The target is homoserine kinase from Pseudomonas.

Target sequence: MANLHLATREQVLERKTDRGLDWMLSEGRNFLSHLGETQRALLEKSLQEIEDFKPQIMALPRANLHADLFRDNVLFEGTHLTGLIDFYNACSGPMLYDLAIALNDWCSRENGQLDAVRARALLGAYAGLRPFTAAESKLWTTMLRIACVRFWLSRLIAAETFAGQDVLIHDPAEFERRLAERQEAHIALPFAL

Starting minibinder sequence: GFTRRQFRQLIRIYRPAARKLHLFFIFFDPDAGNYVLVHPDGTTEYITREEYEAIKRKYGAHR

All structures and effects on binding described here are model predictions, and none has been tested at the bench.

Trial 1 makes the change F28Y in the binder's first strand, and the mutant's predicted binding is essentially unchanged. Both rings rest against Y88 in a target loop, and the added hydroxyl finds no partner on the target. F28 is kept.

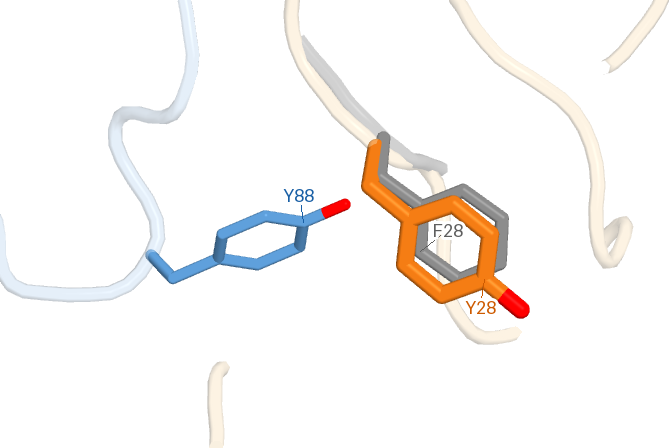
F28Y beside target Y88, with the old side chain in gray, the new one in orange and target residues in blue, as in all close-ups. Dashes in these pictures mark polar contacts in a single prediction; some don't hold up in repeat predictions, and the text doesn't count them.

In trial 2, with R5Q in the first helix and F25Y in the first strand, predicted binding appears diminished. R5 forms a salt bridge with target E14, whereas neutral Q5 makes no lasting contact. Y25 sits against target L4, L84 and F87 as F25 does, but brings a hydroxyl into nonpolar surroundings. Either change could be responsible, and neither is kept.

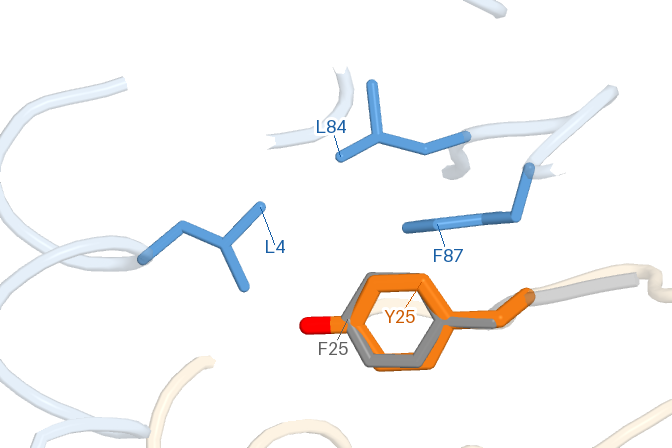
F25Y among target L4, L84 and F87.

According to the model, R12H in the first helix, trial 3, likely has no effect on binding. R12 only grazes target Q11, while H12 hydrogen-bonds to it. A bond at the edge of the interface may gain little over one to water. R12 stays.

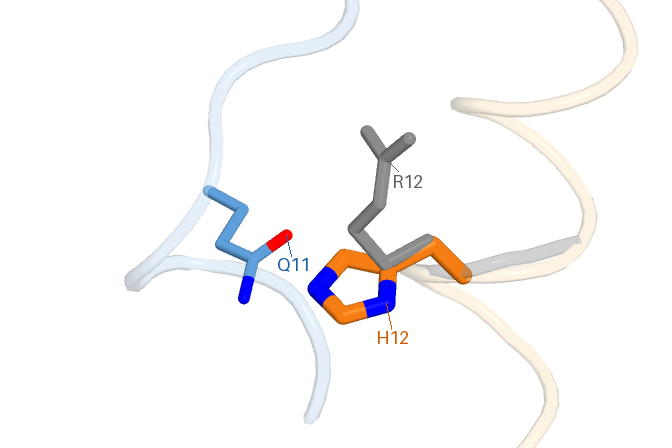
R12H next to target Q11.

The F24N mutant of trial 4, altered in the first strand, looks level with the starting design in the predictions. The ring's packing against target L75, T82 and G83 is lost, but the backbone hydrogen bonds to target T82 and L84 persist, and the asparagine also bonds to the T82 backbone. Nearby, binder I55 settles against target L75. Strand pairing may matter more here than the ring does. The change is not adopted.

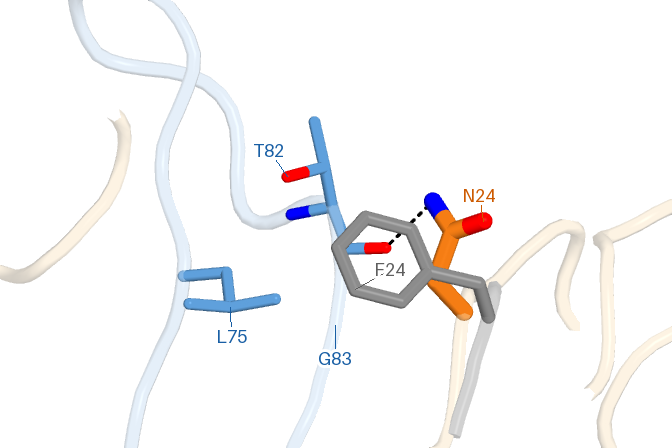
F24N with target L75, T82 and G83.

In the presence of Q6L and R12H, both in the first helix, modelled binding appears unaffected in trial 5. L6 lies against target R15 as Q6 does, and this time H12 only brushes target Q11. Binder L10 gains packing with target L13 and F87, while binder F2 leaves R15 and binder Q9 loses its bond to the target V12 backbone. These shifts may cancel, and neither change is retained.

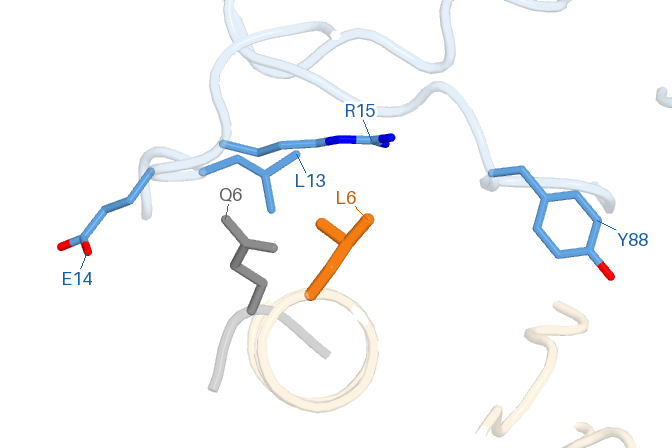
Q6L with target L13, E14, R15 and Y88.

Trial 6 introduces G60P in the C-terminal loop, which the model suggests enhances binding. G60 has only glancing contact with target L75. With proline in place, the backbone hydrogen bond to target F76 passes from binder Y59 to P60. Since the bond is merely relocated, the benefit may come from proline restricting a flexible tail. This becomes the best design so far.

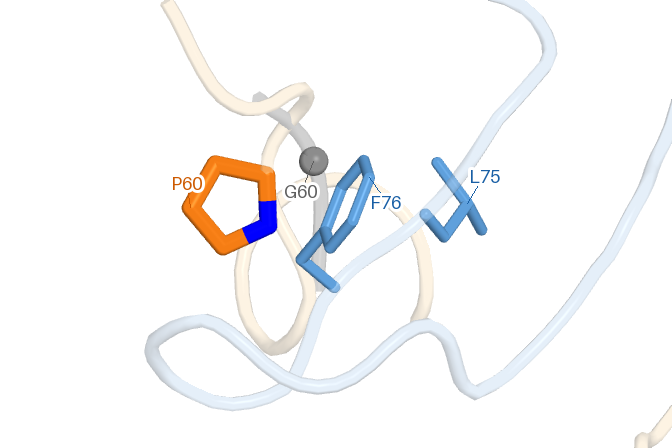
G60P beside target L75 and F76.

Trial 7 adds H62A in the same loop, and the mutant is predicted to bind about as well as the best design so far. H62 touches target F76, while A62 touches both F76 and W106. A methyl group apparently suffices beside these aromatic residues, but the change is not carried forward from this trial.

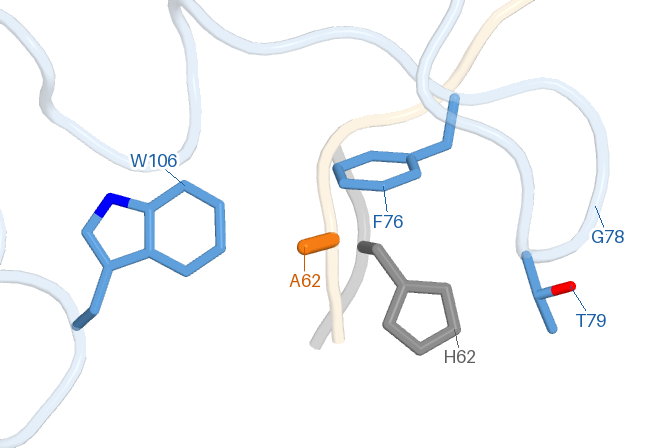
H62A with target F76, G78, T79 and W106.

With F2L in the N-terminal loop, trial 8, computed binding appears weaker. F2 spans target R15, Y88 and A90, whereas L2 reaches only R15. New packing of binder L10 on target L13 and binder A61 on target R71 does not make up the difference. The site seems to need a broad ring rather than just a nonpolar side chain, and F2 remains.

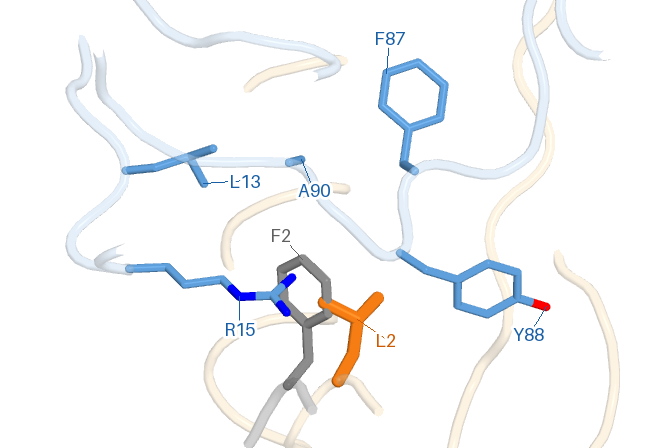
F2L with target L13, R15, F87, Y88 and A90.

By the model's account, R12Y in trial 9 likely leaves binding as it is. The tyrosine lies more fully against target Q11 than the arginine does. As with histidine, closer contact at this peripheral helix position brings no evident benefit, so R12 is kept.

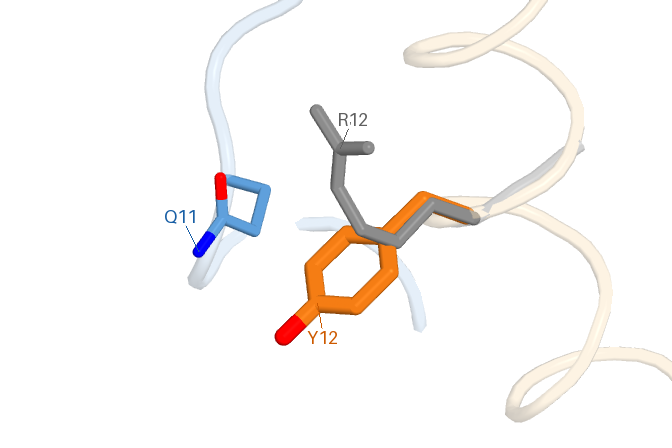
R12Y next to target Q11.

The Y59F mutant of trial 10, changed in the C-terminal loop, looks neutral for predicted binding. The ring still covers F76, E77 and T82 on the target's strands, though contact with L75 lapses. The hydroxyl seems dispensable, but removing it gains nothing, and Y59 stays.

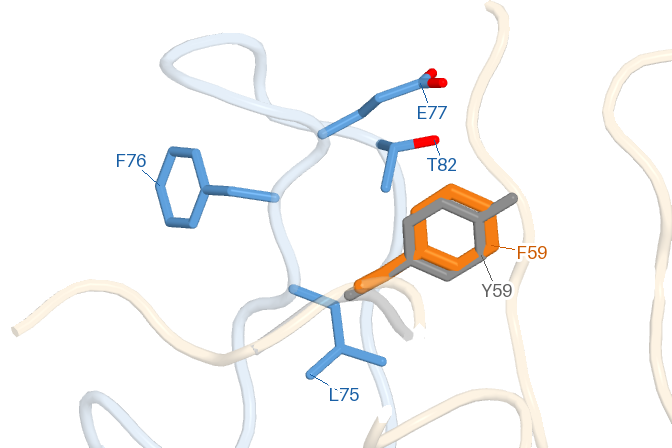
Y59F with target L75, F76, E77 and T82.

When F2E is present, in trial 11, predicted binding appears reduced. E2 forms a salt bridge with target R15 but gives up the packing against target Y88 and A90. Binder Q9 also loses its bond to the target V12 backbone, although binder L10 gains contact with target L13 and F87. An exposed charge pair seems a poor substitute for the ring, and the change is dropped.

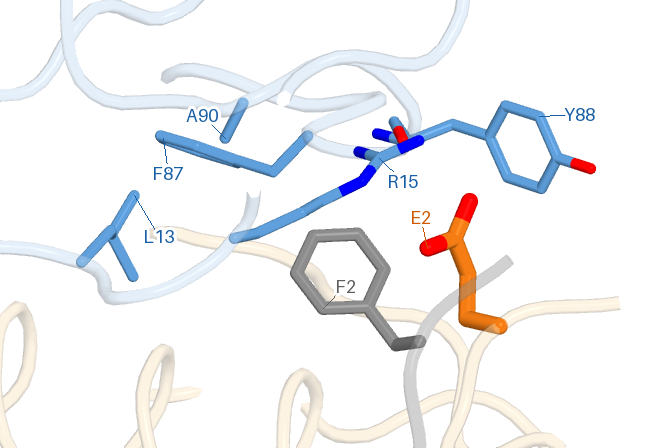
F2E with target L13, R15, F87, Y88 and A90.

Trial 12 combines F2D with Y14H in the first helix, and the model indicates that the pair likely diminishes binding. D2 holds no stable contact with target R15, Y88 or A90. The smaller, more polar H14 keeps target F87 but loses L4 and T8 on the target's helix. The other variants at position 2 suggest that F2D contributes, while the share of Y14H is unknown. Both are discarded.

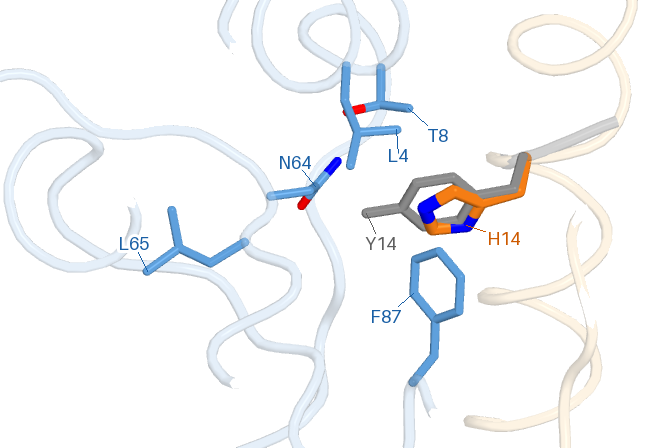
Y14H with target L4, T8, N64, L65 and F87.

In trial 13, the F27M mutant, altered in the first strand, looks like an improvement in predicted binding. Methionine packs against target F87 as phenylalanine does, and neighboring binder I26 gains a backbone hydrogen bond with target D86. The slimmer, more flexible side chain may let the strand settle closer and extend its pairing. F27M joins G60P in the best design so far.

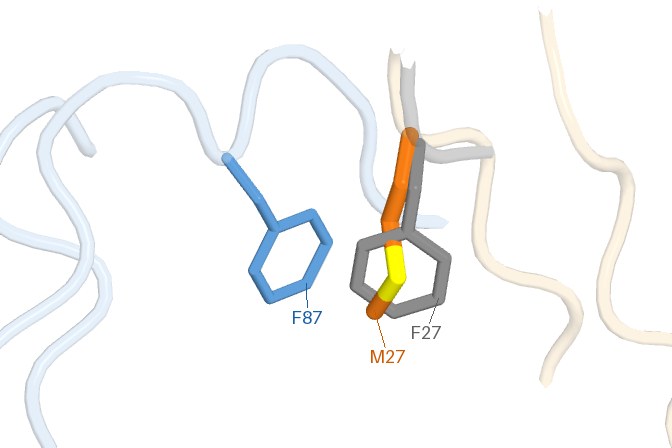
F27M against target F87.

With R12Y and Y59R together in trial 14, modelled binding appears diminished. Y12 again rests on target Q11. R59 leaves target F76, E77 and T82 to form a salt bridge with target D72, and binder P60 loses its backbone bond to F76. Binder A61 also loses contact with D72, while binder Y35 gains a hydrogen bond to target Y88. Because R12Y alone is neutral on an earlier design, disruption of the tail by Y59R is the likelier cause. Neither is kept.

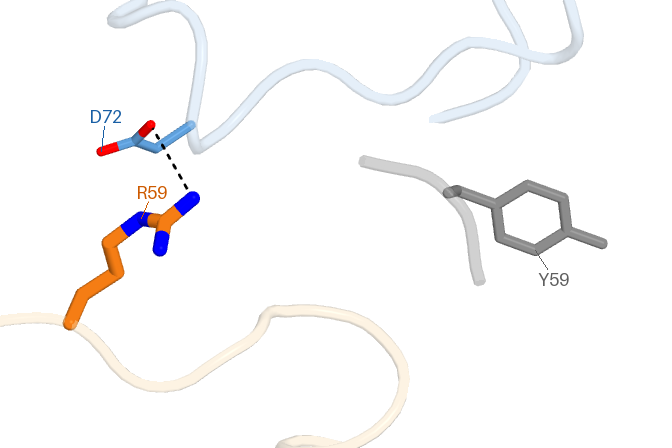
Y59R with target D72, the old binder laid onto the new pose.

The model suggests that P16V, in trial 15, likely has no effect on binding. Valine should suit the first helix better than proline, but neither side chain maintains contact with the target. New packing of binder L10 on target L13 and binder K20 on target A7 brings no clear gain, and P16 remains.

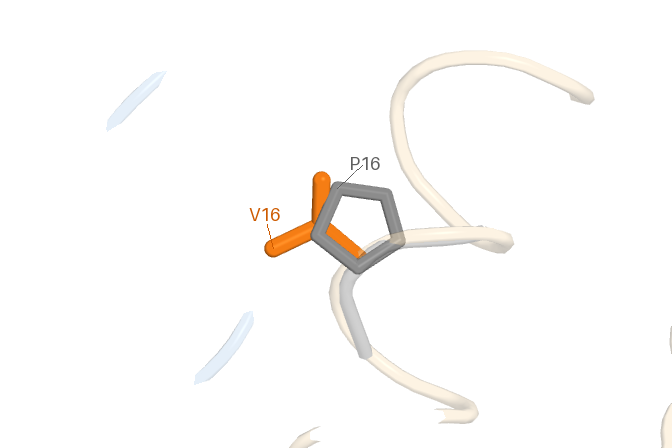
P16V, with no target residue close enough to be drawn.

Trial 16 pairs I55V in the second helix with Y59F, and the mutant looks comparable to the best design so far in predicted binding. Either side chain at position 55 only skims target L75. F59 keeps target F76, E77 and T82 and also reaches L75, again suggesting that the ring matters more than the hydroxyl. Neither change is adopted.

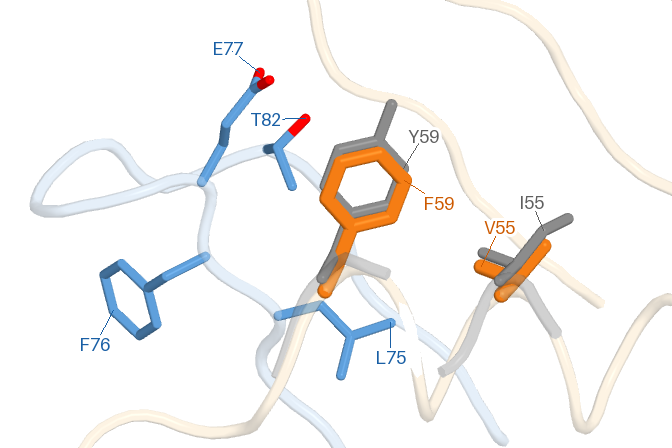
Y59F and I55V with target L75, F76, E77 and T82.

In the presence of F25R and P60Q, in trial 17, predicted binding appears greatly diminished. The model cannot place this binder reliably, so its new contacts are unknown. F25R would put a charge among nonpolar target L4, L84 and F87, and P60Q removes the proline whose backbone bonds to target F76. Burying a charge is plausibly the larger cost, but the changes are not separated. Both are dropped.

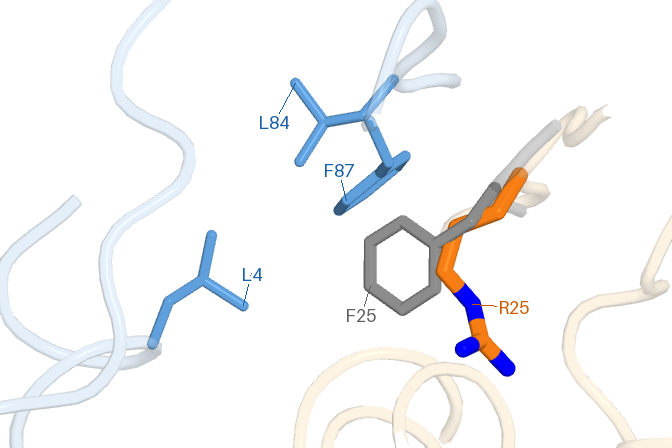
F25R with target L4, L84 and F87.

Trial 18 makes A61S and H62A in the C-terminal loop, which by the model's estimate likely enhance binding. S61 lies against target D72 as A61 does, and A62 adds target W106 to the contact with F76. Binder R63 now comes near the like-charged target R71, which should be unfavorable. H62A alone is neutral on an earlier design, so the gain may come from a polar serine beside the acidic D72 or from the combination; the contacts do not settle this. Both changes are kept.

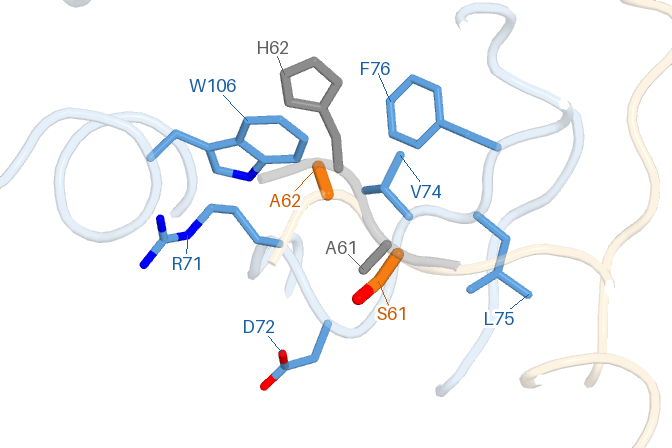
A61S and H62A with target R71, D72, V74, L75, F76 and W106.

The best design overall carries F27M, G60P, A61S and H62A. It is predicted to bind far better than the starting design, with a confidently modelled interface.

Final minibinder sequence: GFTRRQFRQLIRIYRPAARKLHLFFIMFDPDAGNYVLVHPDGTTEYITREEYEAIKRKYPSAR

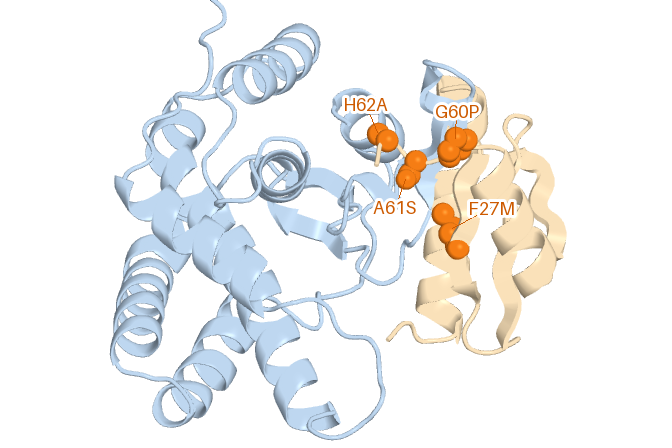
The final complex, with the target in pale blue, the binder in pale orange and side chains that differ from the start as orange spheres.

Against this target, the predictions favor a binder strand whose backbone, at positions 24 and 26, pairs with target T82, L84 and D86. Along that strand, they favor keeping nonpolar F25 against target L4, L84 and F87, and placing flexible methionine at position 27 beside F87. At the N-terminus, they favor phenylalanine at position 2, spanning target R15, Y88 and A90, over leucine or an acidic residue. The first helix contributes the R5 salt bridge to target E14, bonds from Q9 to the target backbone, and packing through I13 and Y14, although none of these is tested alone.

In the tail, the predictions favor an aromatic ring at position 59 over target F76, E77 and T82, proline at 60, and the small serine and alanine pair at 61 and 62 near target D72, F76 and W106. Binder positions 6, 12, 16 and 55, and the side chains at 24 and 28, tolerate the substitutions tried without benefit. The clearest thing to avoid is trading aromatic packing for charge: every design with a charged residue at position 2, 25 or 59 is predicted to bind less well, even when a new salt bridge forms.